User: The target is a DUF1318 domain-containing protein from Robiginitomaculum sp.

Target sequence: MMKLATKFTSAVLALSLSVGGFALSASYASVAMAQTTSSKAIVDQAKTDNLVGERIDGYLALVNANAPAHVQAAVNEINIRRKSVYTKLARSGGTEVAVIARLSGEKLIAKAAPSTKIMGDDGVWRTR

Starting binder sequence: DDDDDDFDIDDLRDLLDVYQDIYDDLRRKLRSRGAGSDEAAAIIALLKALKPVIKAMKKILRSS

Folding the sequences together gives this model.
């Protein structure tokens, strides 16, 4: 019952259940978000909350260690998926995974919403 | 290897946008200056690798 998806309720409340009343759905929204919310959606919200950022090397990272466990799990899942795609492209293209990952990271940073945390080559978080 | 259906639709749309932009940038680099013969070969290999992935993503998104 923590700092659940109350900030999410205005945007994603209508997920798996027909939620007519927002006050009724506070606990349902938490369960529904845990059950139906994709790792992509969790990360996108976490970027808005400055909990997660994009590194230029192509991978997500936690901006600070206090991120909730489900955010960390979503980051890990997406990074695994990213690495799988980068590896397939590198193999097919005759190049290194890091090359593909860097190309992808540059675009992910360029497409990030304003205020998203990003990390360049110097290892320092900045706001985009 | 099964790589096409591992993503949800919103994630797939964002990835397609990224890889389409990479593809377009590599084509532009190859076209406008070529970057030289050695780099051109590397660019062509990457374009060949990207094209079927982009095509598969577009097909999935169009049929969803």
């Amino acid at each position: 019952m923590m700092k659940l998806a109350t900030k999410f309720t205005s945007a994603v409340l209508a997920l798996s259940l027909s939620v007519g009343g927002f006050a009724l759905s506070a606990s349902y929204a938490s369960v529904a978000m845990a059950q139906t919310t994709s790792s992509k959606a969790i990360v996108d919200q976490a970027k808005t909350d400055n909990l997660v950022g994009e590194r230029i090397d192509g991978y997500l990272a936690l901006v600070n260690a206090n991120a909730p466990a489900h955010v960390q799990a979503a980051v890990n899942e997406i990074n695994i998926r990213r690495k799988s795609v980068y590896t397939k492209l590198a193999r097919s293209g005759g190049t290194e995974v890091a090359v593909i990952a860097r190309l992808s990271g540059e675009k992910l940073i360029a497409k990030a919403a304003p205020s998203t945390k990003i990390m360049g080559d110097d290892g320092v978080w900045r706001t985009r | 290897d099964d790589d096409d259906d591992d993503f949800d639709i919103d994630d797939l749309r964002d990835l397609l946008d990224v890889y389409q932009d990479i593809y377009d940038d590599l084509r532009r680099k190859l076209r406008s200056r070529g970057a030289g013969s050695d780099e051109a070969a590397a660019i062509i290999a990457l374009l060949k690798a990207l094209k079927p992935v982009i095509k598969a993503m577009k097909k999935i998104l169009r049929s969803s």

Reply: All structures and mutation effects discussed here come from computational prediction, not measurement.

User: The binder's Asp14, in helix 1, forms a salt bridge with the target's Lys40. If D14E were the only change, would predicted binding stay the same?

Reply: No, it would increase. The binder shifts, and Glu14 keeps the salt bridge while resting against the target's Lys40 and Leu108. Its extra methylene probably adds reach and packing without sacrificing charge. D14E joins the parent sequence.

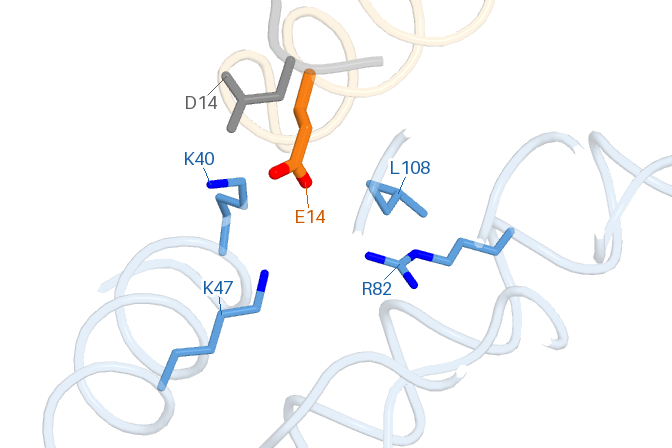
D14E beside target Lys40 and Leu108, with the old side chain gray, the new one orange and target residues blue. The close-ups each come from a single predicted structure, whose polar contacts are dashed; the description keeps to bonds found in a majority of the models.

User: Val18, in helix 1, nestles among the target's Ser104, Lys107, Leu108 and Lys111. Relative to the parent sequence, is V18L predicted to bind more tightly or more loosely?

Reply: More loosely. Leu18 misses Lys111, and the binder moves, bringing its Leu46 against target Thr95 but undoing Glu14's packing. The longer side chain may fit this spot less well.

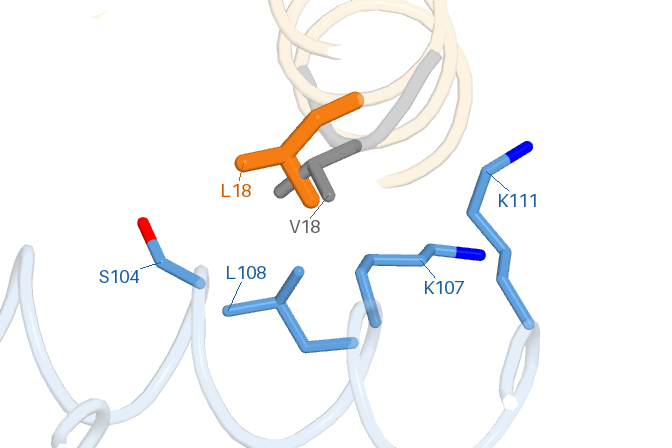
V18L with target Ser104, Lys107, Leu108 and Lys111.

User: Ile22, a turn further along, lies against the target's Leu103 and Lys107. True or false: I22Q would cost some predicted binding.

Reply: True, a great deal, and no reliable binding arrangement emerges. A polar amide is probably a poor substitute for isoleucine against leucine and the hydrocarbon stem of lysine.

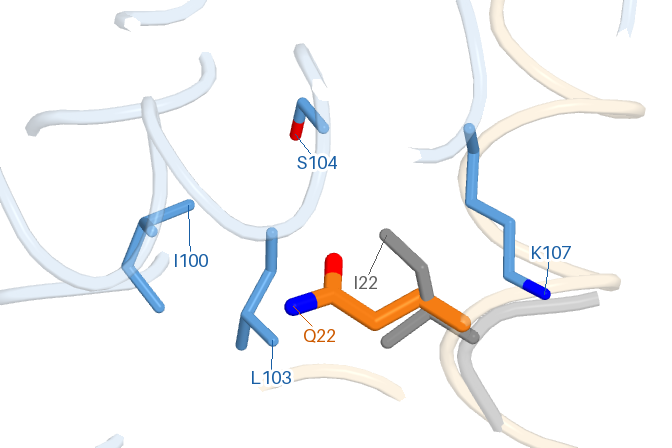
I22Q overlaid on the earlier pose, near target Leu103 and Lys107.

User: Describe the change in predicted affinity from V18A, which replaces the valine contacting target Ser104, Lys107, Leu108 and Lys111.

Reply: It falls sharply, and the binder's placement becomes uncertain. Alanine likely leaves empty space that valine fills. With leucine also disfavored, the site appears sensitive to size.

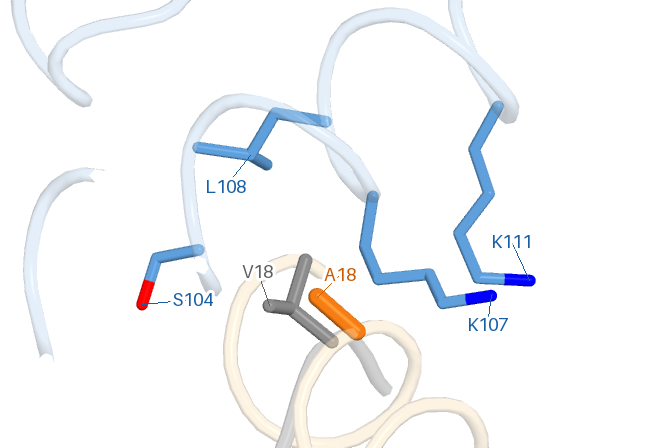
V18A with target Ser104, Lys107, Leu108 and Lys111.

User: Asp25, in helix 1, forms a salt bridge with target Lys107, while Ala45, in helix 2, grazes target Gly93. Statement: D25N with A45M would impair predicted recognition. True?

Reply: True, severely. Asn25 only brushes Lys107, and Met45 skims target Gly93 and Gly94, although the binder's Phe7 gains contact with target Arg81. Losing the charge pair is a plausible cause, but this design cannot separate the two mutations.

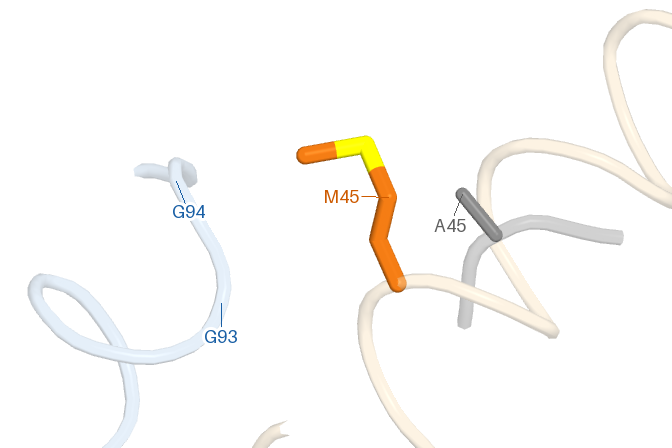
A45M near target Gly93 and Gly94.

User: Ala49, in helix 2, sits against target Ser92. If A49S and D25A, at the aspartate paired with Lys107, were the only changes, would predicted binding stay the same?

Reply: No, it would drop steeply, leaving no dependable model of the complex. Alanine cannot form the salt bridge, and serine adds polarity at a close contact. Either or both could be responsible.

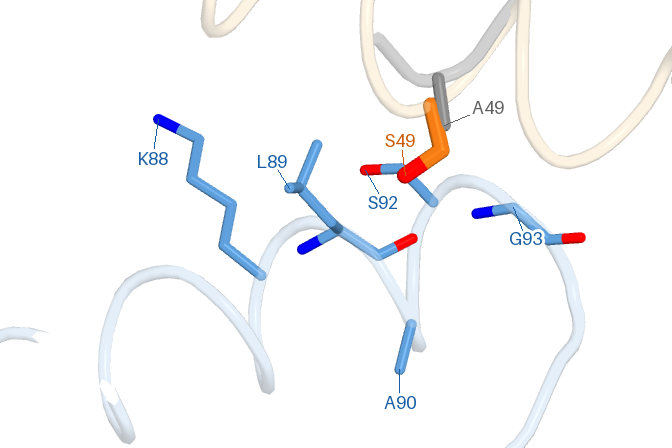
A49S overlaid on the earlier pose, near target Leu89, Ser92 and Gly93.

User: Is V18Y, at the valine lying among target Ser104, Lys107, Leu108 and Lys111, a tighter or looser predicted binder than the parent sequence?

Reply: Much looser, with no trustworthy placement on the target. The aromatic ring is probably too bulky here. Valine outperforms both smaller and larger replacements, suggesting a snug fit.

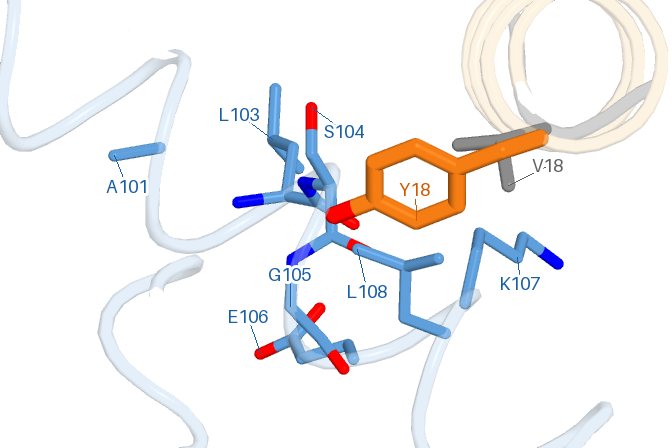
V18Y overlaid on the earlier pose, near target Ser104, Lys107 and Leu108.

User: Asp8, in the N-terminal loop, touches target Lys40 and hydrogen-bonds to its backbone. True or false: D8G would cost some predicted binding.

Reply: True, binding is expected to weaken. Gly8 makes no lasting contact, though neighboring Phe7 gains a backbone hydrogen bond to target Arg81. Removing a negative charge near basic residues may hurt, as may glycine's flexibility.

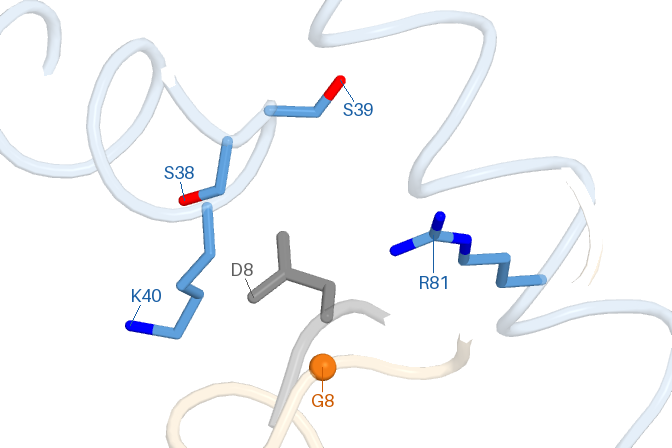
D8G near target Ser38, Ser39, Lys40 and Arg81.

User: Describe the change in predicted affinity from D25F, which by itself replaces the aspartate bridging to target Lys107.

Reply: It falls sharply. Phe25 makes only glancing contact with the target's Leu103 and Lys107. Every design lacking Asp25 has fared badly, and this single mutation strengthens the inference that its charge matters.

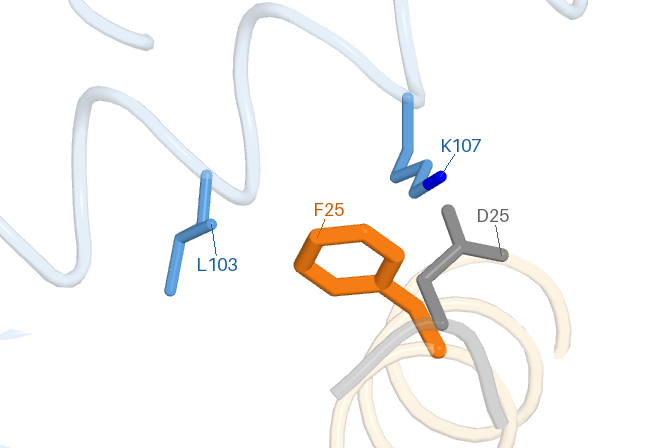
D25F beside target Leu103 and Lys107.

User: Asp8 holds the backbone of target Lys40, and Leu15, in helix 1, just reaches target Arg82. Statement: D8E with L15F would impair predicted recognition. True?

Reply: Not true; it would improve greatly. The binder repositions, and Phe15 settles against Arg82, while Glu8 has no persistent partner and Glu14 loses its packing with Lys40. An aromatic face suits arginine's flat guanidinium group, and glutamate, unlike glycine, preserves the loop's charge. Neither mutation can be credited alone, and both enter the parent sequence.

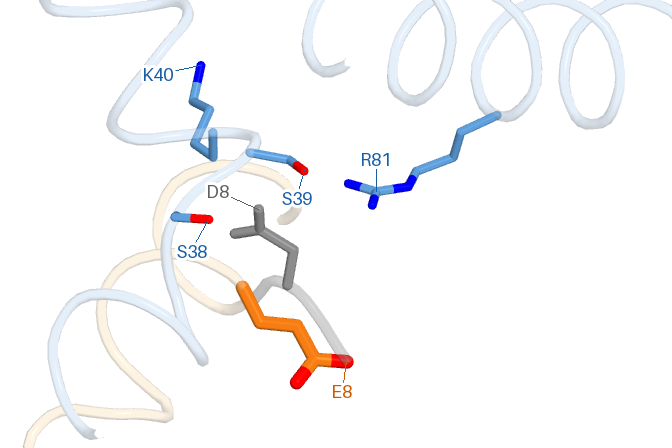
D8E near target Ser38, Ser39, Lys40 and Arg81.

User: Phe7, in the loop, lightly touches target Lys40 and Ala41. If F7L were the only difference from the new parent sequence, would predicted binding stay the same?

Reply: Yes, roughly. Leu7 just brushes target Ser38, so one marginal contact replaces another, probably with little at stake. The parent sequence keeps Phe7.

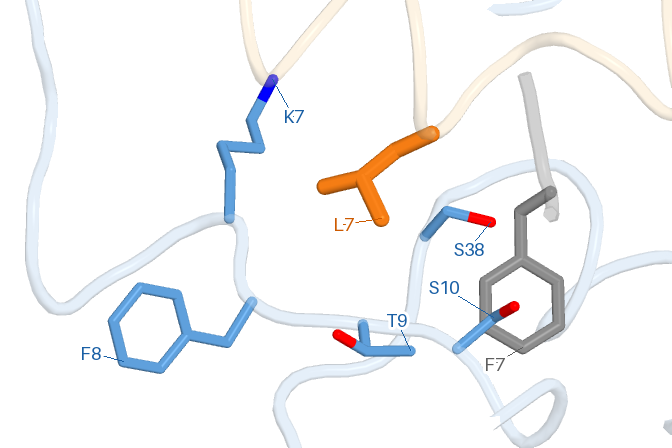
F7L near target Ser38, with the old binder overlaid on the new pose.

User: Ile22 contacts target Leu103 and Lys107, and Leu50, in helix 2, meets target Leu89. Does I22Y with L50V give a tighter or looser predicted binder?

Reply: Far looser, and the complex cannot be modelled with confidence. Tyrosine may crowd its site, while valine may fall short of Leu89 and is less favorable in a helix. Their separate effects are unknown.

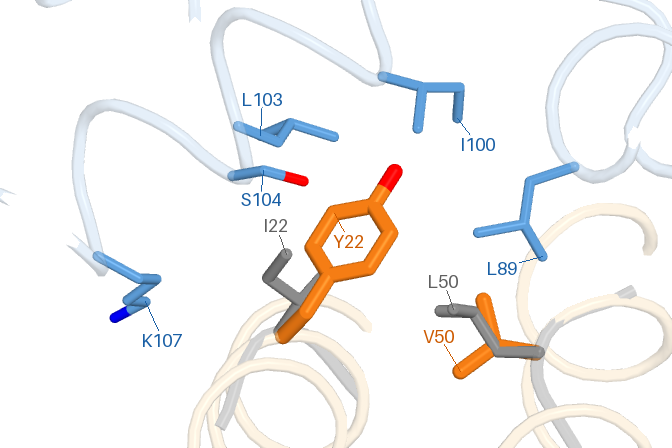
I22Y and L50V overlaid on the earlier pose, near target Leu89, Leu103 and Lys107.

User: True or false: I22V, which trims one carbon from the isoleucine against target Leu103 and Lys107, would cost some predicted binding.

Reply: True, and the loss is large. Val22 keeps both partners, but the binder shifts. Its Tyr19 gains a hydrogen bond to target Ser104 and its Leu46 meets target Thr95, while Val18 leaves Lys111. These contacts don't explain so large a drop, though the position seems to need isoleucine's particular shape.

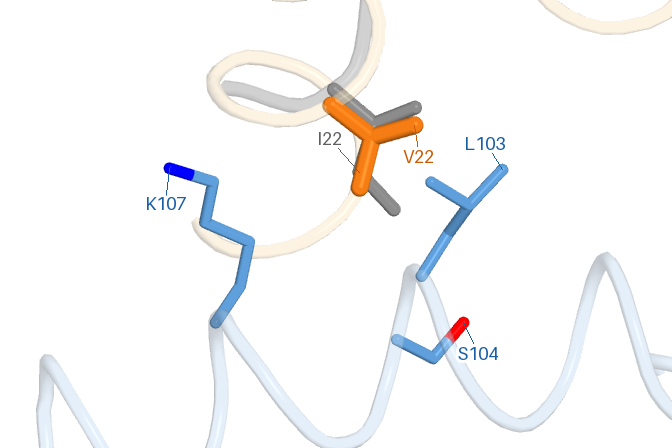
I22V with target Leu103, Ser104 and Lys107.

User: Asp4, in the loop, has no stable contact with the target. Describe the change in predicted affinity from D4F.

Reply: It rises. Phe4 lies against target Lys88, and the pose adjusts. Phe7 meets target Val85, and Glu8 touches target Ser38 and hydrogen-bonds to the Ser39 backbone, although Val18 loses Lys111. The ring probably rests on the lysine's hydrocarbon stem and helps anchor the loop. D4F joins the parent sequence.

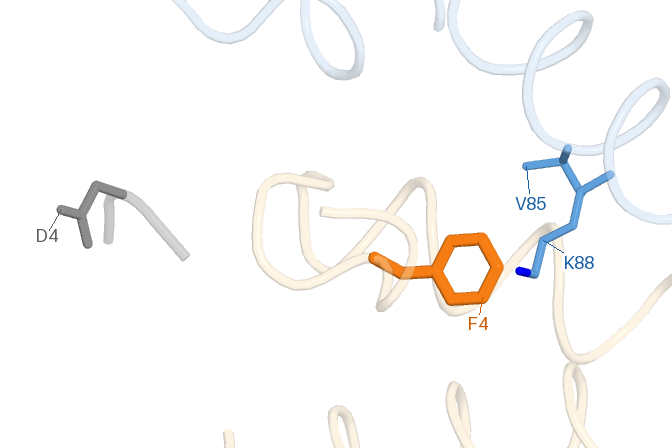
D4F near target Val85 and Lys88, with the old binder overlaid on the new pose.

User: Asp11, in helix 1, touches target Lys40 and forms a salt bridge with target Arg81. Statement: D11Y would impair predicted recognition. True?

Reply: True, severely. Tyr11 instead contacts the target's Arg82 and Val85 and hydrogen-bonds to its Tyr86. The binder shifts and its loop changes partners, with Phe7 leaving Val85 and Glu8 leaving Ser38. The new contacts apparently cannot make up for the lost salt bridge and rearranged loop.

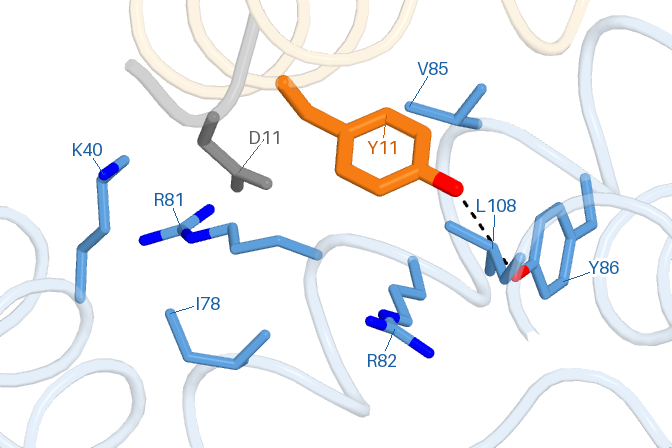
D11Y among target Lys40, Arg81, Arg82, Val85 and Tyr86.

User: Phe15 now rests on target Arg82 and Val85. If F15Y were the only change, would predicted binding stay the same?

Reply: Yes, approximately. Tyr15 retains Arg82 but not Val85. Elsewhere, Val18 regains Lys111, and Tyr19 loses its hydrogen bond to Ser104. Either ring seems to serve against the arginine, and the parent sequence keeps Phe15.

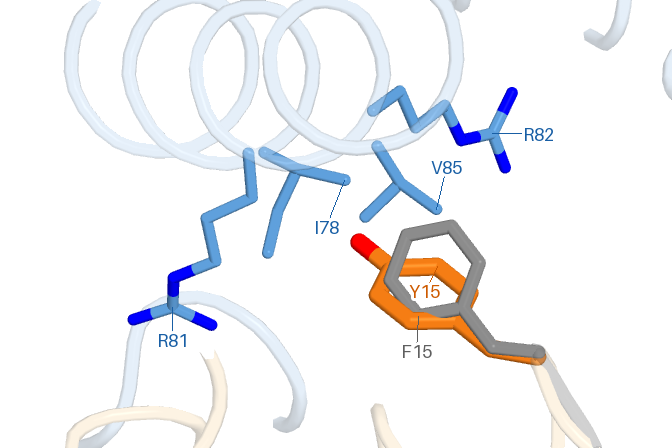
F15Y beside target Arg82 and Val85.

User: Ala49 sits against target Ser92. Relative to the parent sequence, is A49Y a tighter or looser predicted binder?

Reply: Much looser. Tyr49 touches target Leu89 as well as Ser92, but Phe4 loses Lys88, and Glu14 loses a salt bridge it has formed with target Arg82. Glu8 escapes the like charge of target Glu77, evidently without compensating. The large ring may disturb how the binder sits.

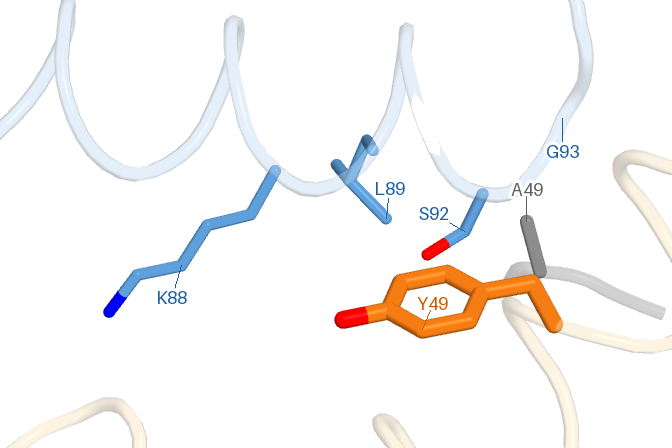
A49Y near target Lys88, Leu89, Ser92 and Gly93.

User: Which design comes out best overall?

Reply: The one carrying D4F, D8E, D14E and L15F. It is predicted to bind far better than the starting design, with a confidently modelled interface.

Final binder sequence: DDDFDDFEIDDLREFLDVYQDIYDDLRRKLRSRGAGSDEAAAIIALLKALKPVIKAMKKILRSS

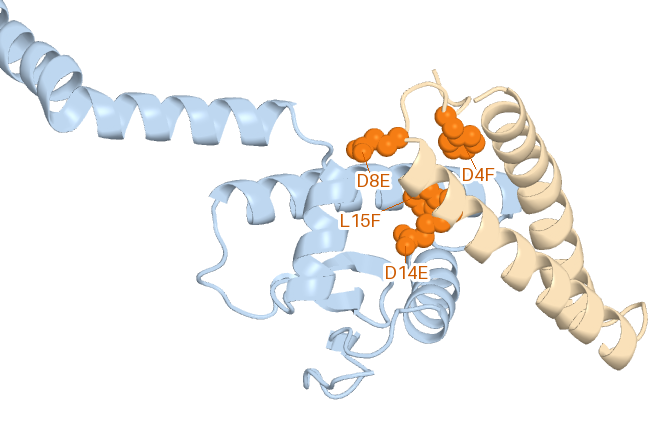
The final complex, with the target pale blue, the binder pale orange and side chains that differ from the start shown as orange spheres.

User: What does this target want from a binder?

Reply: The predictions favor acidic side chains facing its lysines and arginines, around a closely fitted hydrophobic center. On the binder, that means Asp11 for target Arg81, Glu14 for Lys40 and Arg82, and Asp25 for Lys107. Glu8 also pairs with Arg81 in the final model. Asp17 and Asp21 pair with Lys111, though neither is tested by mutation.

In the center, the binder's Val18 suits target Ser104, Lys107 and Leu108, and its Ile22 suits Leu103 and Lys107. Tyr19, Leu50 and Val53 cover target Leu89, but their individual contributions are untested. Aromatic rings appear welcome at position 4, against Lys88, and at position 15, against Arg82.

The predictions argue against resizing Val18 or Ile22, making position 22 polar, trading Asp11 or Asp25 for a ring, placing glycine at position 8, or putting a bulky residue in place of Ala49.